User: An isoleucine at the start of a helix, flanked by histidine and arginine, marks this site on a PARP-type domain-containing protein from candidate-phyla bacteria. How does my nanobody meet it?

Target: MDEHTLREKARSVLHNGKLPNRRPDRTWGGPGVGAACAICDLPVARDQMEFEIQFVRDGDSPGLDKYHVHIRCFAAWELERKRDEH

Starting nanobody: ELQLVESGGGLVQAGGSLTVSCAASGFTISDVITGWSRQAPGKERELVAMITPDGSTVYADTVEGRFTISRDNAKNTLYLQMNSLKPEDTAMYYCVAFPDNDSDDDIDDYPYWGQGTQVTVSG

Co-folded model of the target and the binder:
């Protein structure tokens, strides 16, 4: 999947609110477990690496949201998030 | 051909500091996502630090505030500075690269590993 397509997917999840538009509260890196990537929707295979990222929710619905992402997908998401801060 | 060669591992006392290095050849480290992974006996491999081409860094919670990833692009070398070392940091430390293949329609996010350097924290 090329960089343009990854950045479009990352931008979509920032805009539609699937992932919060901020830095994760917790981050863990390890082998994939077959979970769907929150950015590209493809599984993170066991021979790939992933970040598991966590966000603490405040306000009316407190909780903890956990997501799995491919390394390249997360990097694209970080790039697009930094662009939106301008 | 791609090569990643780690060095600088050794025995260190708890509370001490150590820097490990990764010399890369066959590619430019600032063009791809690179990082450091570690694996202790009987444990899964953990990606503890990552640096992107634009210089953004990501750390696992277990090392944030203690470990610093950096690179020297002139030397094509990746570094991990480890401070406030604990016995649970004992592991084989691997340099890792995530080369990108823009010609594929699938996620081509498969890691390329070095051979590793042992860090042992006694205390």
């Amino acid at each position: 999947m090329d960089e343009h397509t990854l950045r479009e997917k990352a931008r979509s999840v920032l805009h539609n609110g699937k992932l919060p538009n901020r830095r994760p509260d917790r981050t863990w890196g390890g082998p994939g477990v077959g979970a769907a990537c929150a950015i590209c929707d493809l599984p993170v295979a066991r021979d790939q690496m992933e970040f598991e990222i966590q966000f603490v929710r405040d306000g009316d619905s407190p909780g903890l949201d956990k997501y799995h992402v491919h390394i390249r997908c997360f990097a694209a998401w970080e790039l697009e998030r930094k662009r939106d801060e301008h | 051909e791609l090569q990643l060669v780690e060095s600088g591992g050794g025995l260190v006392q708890a509370g001490g500091s150590l820097t490990v290095s990764c010399a890369a050849s066959g590619f430019t480290i600032s063009d791809v996502i690179t990082g450091w992974s570690r694996q202790a006996p009987g444990k899964e491999r953990e990606l503890v630090a990552m640096i992107t081409p634009d210089g953004s860094t990501v750390y696992a919670d277990t090392v944030e505030g203690r470990f610093t990833i950096s690179r020297d692009n002139a030397k094509n070398t990746l570094y991990l500075q480890m401070n406030s070392l604990k016995p649970e940091d004992t592991a084989m430390y691997y340099c890792v690269a995530f080369p990108d293949n823009d010609s594929d329609d699938d996620i081509d996010d498969y890691p390329y590993w070095g051979q590793g350097t042992q860090v042992t924290v006694s205390g």

Expert: That is target Ile71, contacted by the nanobody's CDR1 and CDR3 loops, while CDR2 reaches target Phe51, Phe74 and Lys82. Every structure and binding effect here comes from evaluating computed models, with nothing measured.

User: What happens with p.Asp54Ile and p.Asp105Tyr in the nanobody?

Expert: In CDR2, Asp54 forms a salt bridge with target Lys82; in CDR3, Asp105 grazes target Met1. Predicted affinity falls sharply against the parent, meaning the best design so far. No reliable pose emerges, and either lost carboxylate could be responsible.

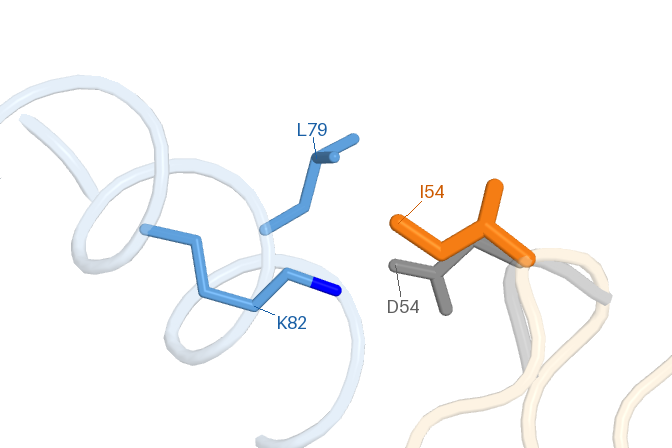
Mutation p.Asp54Ile is overlaid on the parent's pose near target Leu79 and Lys82, with the old side chain gray, the new orange and target residues blue. In every panel, a dashed line is a polar contact in that particular model; the description keeps to bonds found in a majority of the models.

User: And p.Asp109Leu?

Expert: Asp109 of CDR3 rests against target His70, Ile71 and Arg72, hydrogen-bonding to the backbone of the latter two. The modelled interaction gets weaker. Leucine finds no lasting contact, and binder Asp100 stops packing against target Arg72. Aspartate probably caps the helix's exposed backbone amides, which leucine cannot do.

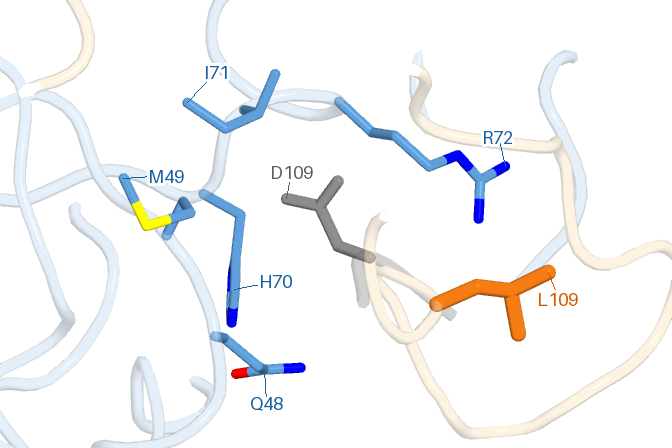
Mutation p.Asp109Leu appears with target His70, Ile71 and Arg72.

User: What if p.Asp105Ile accompanies p.Asp109Leu?

Expert: Asp105 skims target Met1, and Asp109 bonds to the helix backbone. The pair is predicted to be strongly deleterious. Its placement is uncertain, but the larger loss than with p.Asp109Leu alone suggests that Ile105 adds harm.

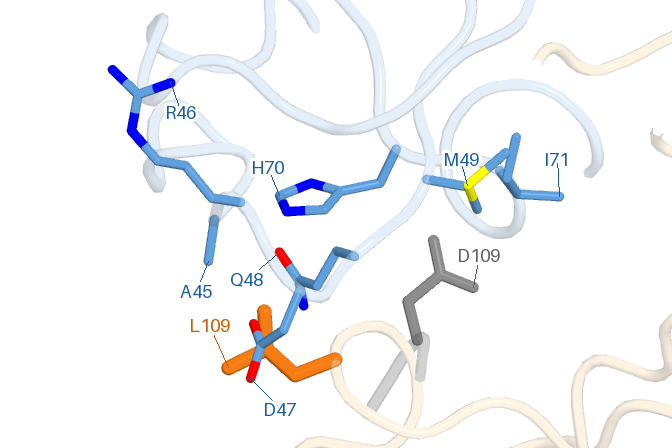
Mutation p.Asp109Leu is overlaid on the parent's pose near target His70 and Ile71.

User: How about p.Met50Trp with p.Ile107Phe?

Expert: Met50 of CDR2 touches target Phe51, while Ile107 of CDR3 nestles among target Leu6, Cys40, Leu42 and His70. Predicted affinity falls. Trp50 adds target Phe74, but Phe107 keeps only His70 while picking up target Met1 and Cys73, and binder Asp106 loses its backbone bond to Met1. Either ring may be too bulky.

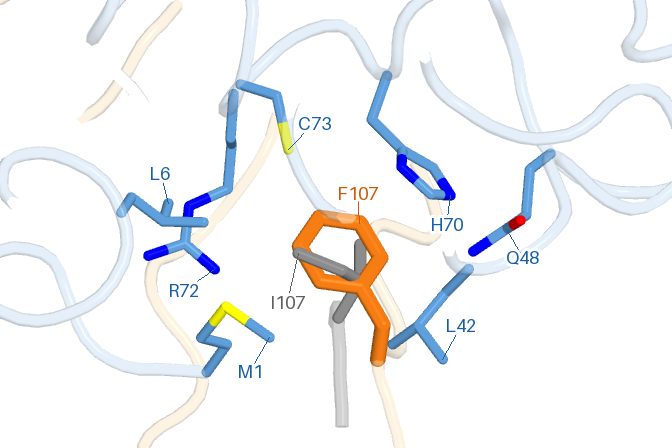
Mutation p.Ile107Phe appears among target Met1, Leu6, Leu42, His70 and Cys73.

User: What do p.Asp102Tyr and p.Asp106Leu do?

Expert: Within CDR3, Asp102 brushes target Asp2, and Asp106 shares a backbone hydrogen bond with target Met1. The modelled interaction gets much weaker, with no dependable pose. That bond needs no particular side chain, so the hydrophobic replacements may instead disturb the loop's shape.

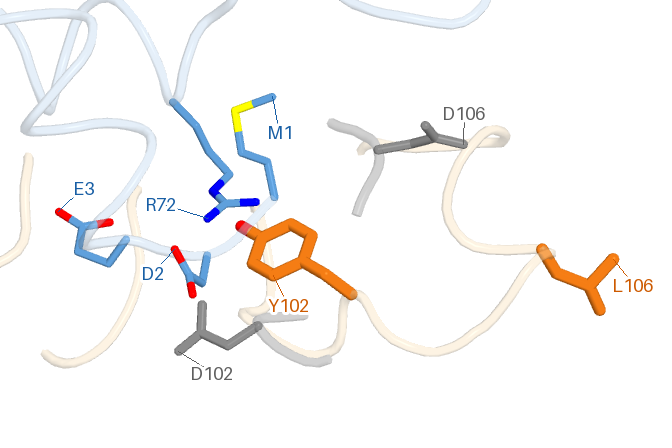
Mutations p.Asp102Tyr and p.Asp106Leu are overlaid on the parent's pose near target Met1 and Asp2.

User: And p.Ile33Arg with p.Asp54Met?

Expert: Ile33 of CDR1 lies against target Ile71, Arg72 and Ala75; Asp54 pairs with target Lys82. Predicted affinity falls steeply, and the nanobody cannot be placed reliably. A positive charge beside Arg72 and the missing salt bridge are both plausible causes.

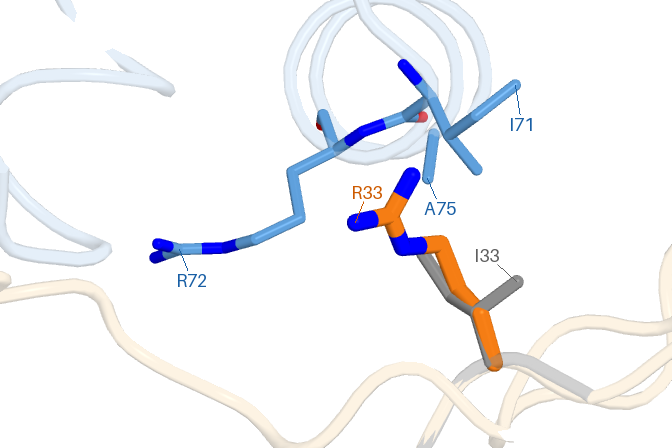
Mutation p.Ile33Arg is overlaid on the parent's pose beside target Ile71, Arg72 and Ala75.

User: What does the p.Thr52Tyr trial show?

Expert: Thr52 of CDR2 only just reaches target Ala75. The mutation is predicted to be neutral and is not kept. Tyrosine leans on target Ala75 and Glu78, but that extra contact brings no evident benefit.

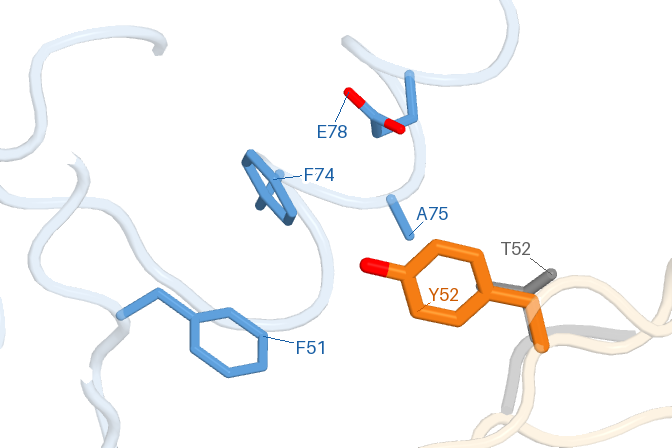
Mutation p.Thr52Tyr appears with target Ala75 and Glu78.

User: How do p.Asp54Leu and p.Phe98Arg fare?

Expert: Asp54 bridges to target Lys82, and Phe98 of CDR3 covers target Met49 and Ile71. The modelled interaction gets far weaker, leaving no trustworthy pose. Putting charge on a hydrophobic patch could hurt, as could removing the ion pair.

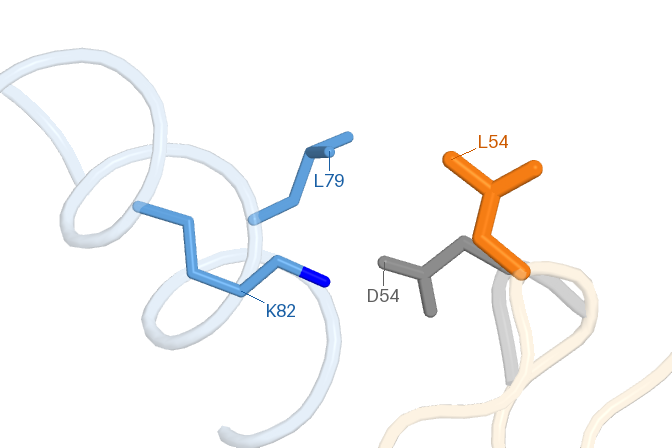
Mutation p.Asp54Leu is overlaid on the parent's pose near target Leu79 and Lys82.

User: What about p.Asp104Asn with p.Asp109Arg?

Expert: Asp104 of CDR3 grazes target Met1 and Asp2; Asp109 bonds to the target backbone at Ile71 and Arg72. Predicted affinity holds about level, so the parent stays. Asn104 brushes target Met1 and Leu42, Arg109 brushes target Gln48, and binder Tyr110 and Pro111 lose their packing. Binder Asp108 takes over the helix hydrogen bonds, which may compensate.

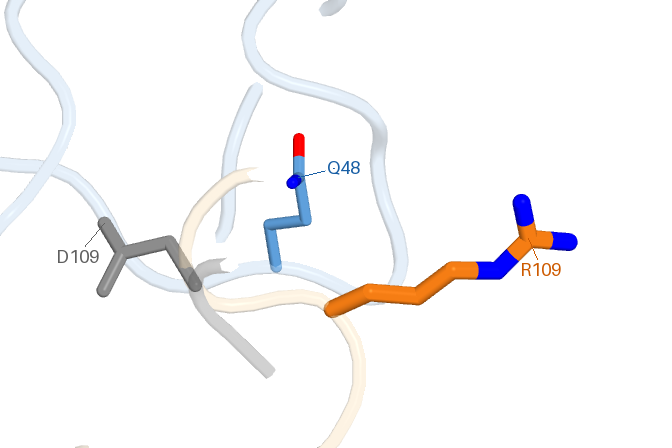
Mutation p.Asp109Arg appears near target Gln48, with the parent overlaid on the new pose.

User: And p.Asp105Leu alone?

Expert: Asp105 has just that glancing contact with target Met1. The mutation is predicted to be highly deleterious, and no pose is convincing. Contacts do not explain this. Since tyrosine and isoleucine here also accompany large losses, the loop may need a polar residue to hold its shape.

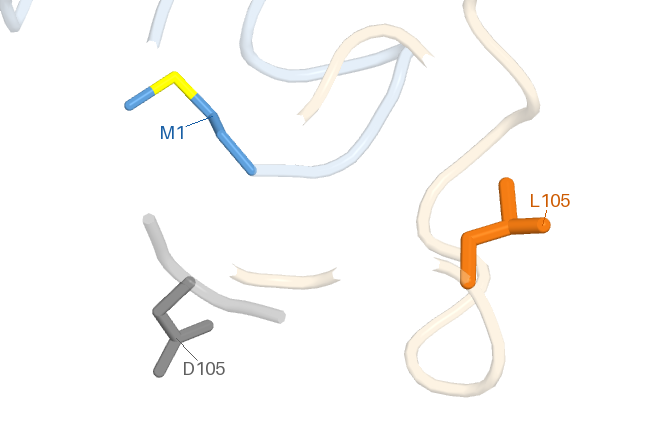
Mutation p.Asp105Leu is overlaid on the parent's pose beside target Met1.

User: What follows from p.Phe98Pro and p.Ile107Val?

Expert: Phe98 contacts target Met49 and Ile71, while Ile107 occupies the target's Leu6 and Leu42 pocket. Predicted affinity falls a long way, with no secure pose. Both replacements offer less hydrophobic surface, and proline may also distort the backbone.

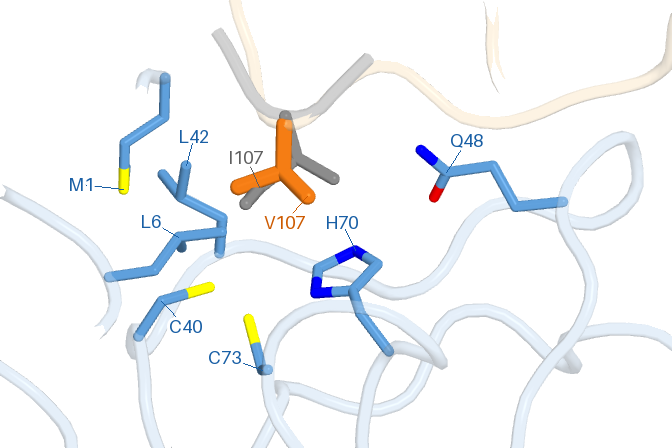
Mutation p.Ile107Val appears among target Leu6, Cys40, Leu42 and His70.

User: And from p.Val58Ala with p.Ile107Leu?

Expert: Val58 of CDR2 meets target Phe51 and Phe74, and Ile107 sits in the same pocket as before. The modelled interaction gets much weaker, and the arrangement is unresolved. Alanine may leave a gap, or leucine's different branching may fit poorly.

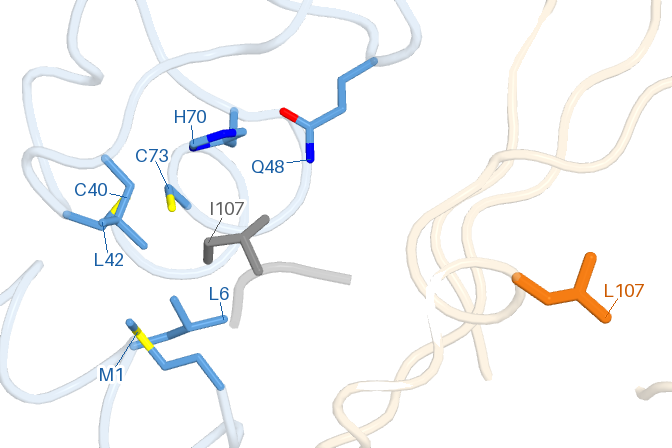
Mutation p.Ile107Leu is overlaid on the parent's pose among target Leu6, Leu42 and His70.

User: How about p.Phe98Glu and p.Asp109Asn?

Expert: Phe98 lies over target Met49 and Ile71, and Asp109 engages the helix backbone. This combination is predicted to be severely deleterious, with no credible pose. Burying glutamate is probably costly, though asparagine may also cap the helix less well.

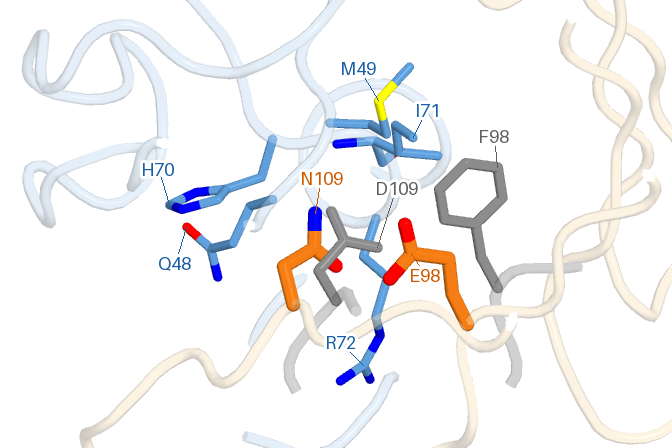
Mutations p.Phe98Glu and p.Asp109Asn appear with target Met49, Ile71 and Arg72.

User: What about p.Ser103Asp with p.Tyr110Ser?

Expert: In CDR3, Ser103 has no consistent partner, while Tyr110 rests on target Asp47 and Gln48. Predicted affinity rises, making this the parent. Asp103 forms a backbone-to-backbone hydrogen bond with target Met1, Ser110 makes no stable contact, and binder Ile107 gains target Cys73. The loop may settle better despite some lost packing at binder Asp109 and Pro111, but neither mutation can be credited alone.

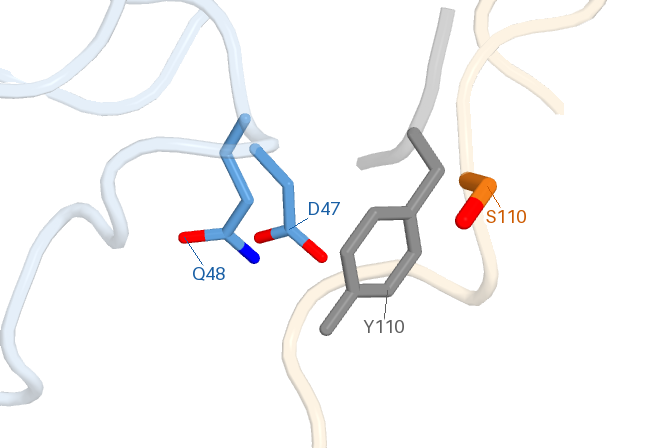
Mutation p.Tyr110Ser appears beside target Asp47 and Gln48.

User: And p.Thr52Ile with p.Val58Ile?

Expert: Thr52 skims target Ala75; Val58 touches target Phe51 and Phe74. The modelled interaction gets stronger, and both mutations carry forward. Ile52 packs against target Ala75 and Leu79, Ile58 retains both phenylalanines, and binder Met50 gains target Ile71. Together they probably fill this hydrophobic face more snugly.

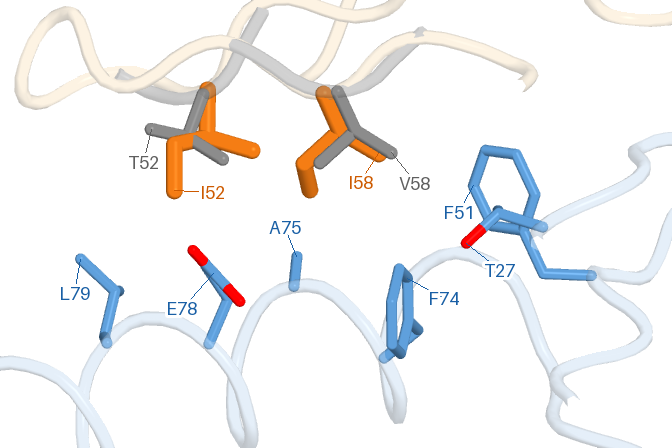
Mutations p.Thr52Ile and p.Val58Ile appear with target Phe51, Phe74, Ala75 and Leu79.

User: What does p.Phe98Trp do?

Expert: Phe98 still covers target Met49 and Ile71. Predicted affinity is essentially unchanged, so phenylalanine stays. Tryptophan keeps both contacts and adds target Arg72, suggesting that a larger aromatic fits without offering an advantage.

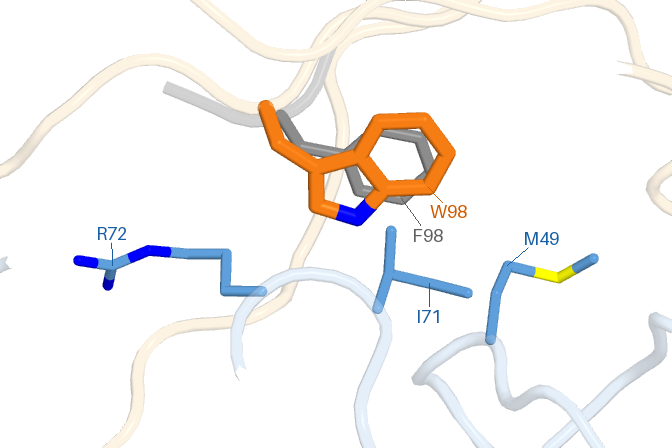
Mutation p.Phe98Trp appears with target Met49, Ile71 and Arg72.

User: And p.Pro111Gln?

Expert: In this parent, Pro111 of CDR3 has no persistent target contact. The mutation is predicted to be beneficial and joins the parent. Gln111 hydrogen-bonds to the backbone of target Asp47, a likely source of the gain, since proline has no donor to offer.

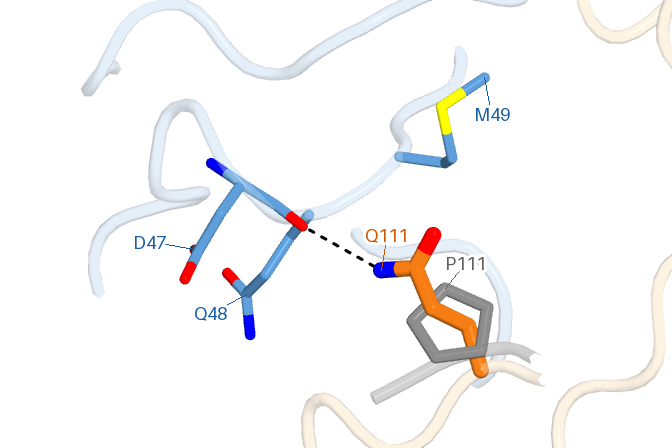
Mutation p.Pro111Gln appears near target Asp47, Gln48 and Met49.

User: How do p.Phe98Val and p.Asp102Lys fare?

Expert: Phe98 sits against target Met49 and Ile71, while Asp102 now lacks a regular partner. Predicted affinity falls sharply, and the parent stands. Val98 touches target Ile71 and Arg72 but misses Met49, Lys102 finds no partner, and binder Gln111 loses its hydrogen bond. Valine may be too small, though the charge reversal could also unsettle the loop.

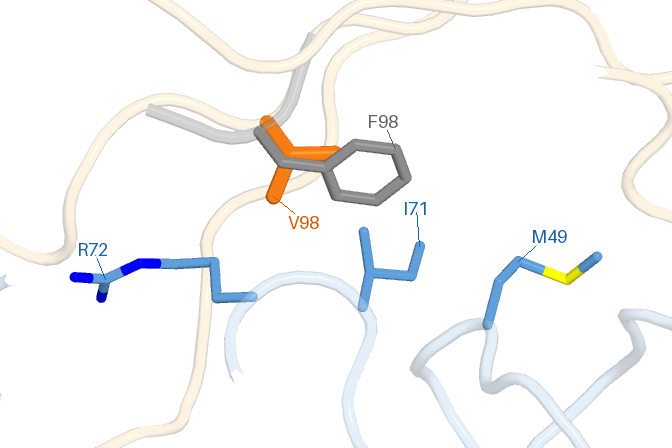
Mutation p.Phe98Val appears with target Met49, Ile71 and Arg72.

User: Which design is best overall?

Expert: The one carrying p.Thr52Ile, p.Val58Ile, p.Ser103Asp, p.Tyr110Ser and p.Pro111Gln. Its modelled interaction is far stronger than the starting nanobody's, and its interface is predicted with confidence.

Its sequence: ELQLVESGGGLVQAGGSLTVSCAASGFTISDVITGWSRQAPGKERELVAMIIPDGSTIYADTVEGRFTISRDNAKNTLYLQMNSLKPEDTAMYYCVAFPDNDDDDDIDDSQYWGQGTQVTVSG

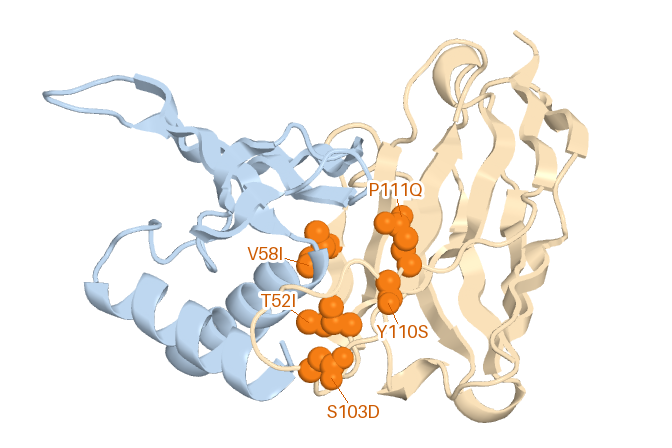
The whole complex shows the target in pale blue and the nanobody in pale orange, with side chains that differ from the start as orange spheres.

User: What does this target want from a binder?

Expert: The predictions favor closely fitted hydrophobic side chains: an aromatic at binder position 98 over target Met49 and Ile71, isoleucine at 107 beside target Leu6 and Leu42, and isoleucines at 52 and 58 together across target Ala75, Leu79, Phe51 and Phe74. Binder Ile33 and Met50, with framework Leu47 and Trp113, complete that surface.

Around it, they favor glutamine at 111 for the backbone of target Asp47, and binder Asp103 together with Ser110. They also favor keeping binder Asp105 and, less certainly, Asp54, which is only ever changed alongside another residue. Aspartate is preferred to leucine at 109, although in the best design it touches target Gln48 instead of the helix.

The predictions argue against hydrophobic replacements for the acidic CDR3 residues, even where these scarcely reach the target. On the evidence of paired mutations only, they also disfavor small or charged residues at 98, arginine at 33, alanine at 58, and reshaping the side chain at 107.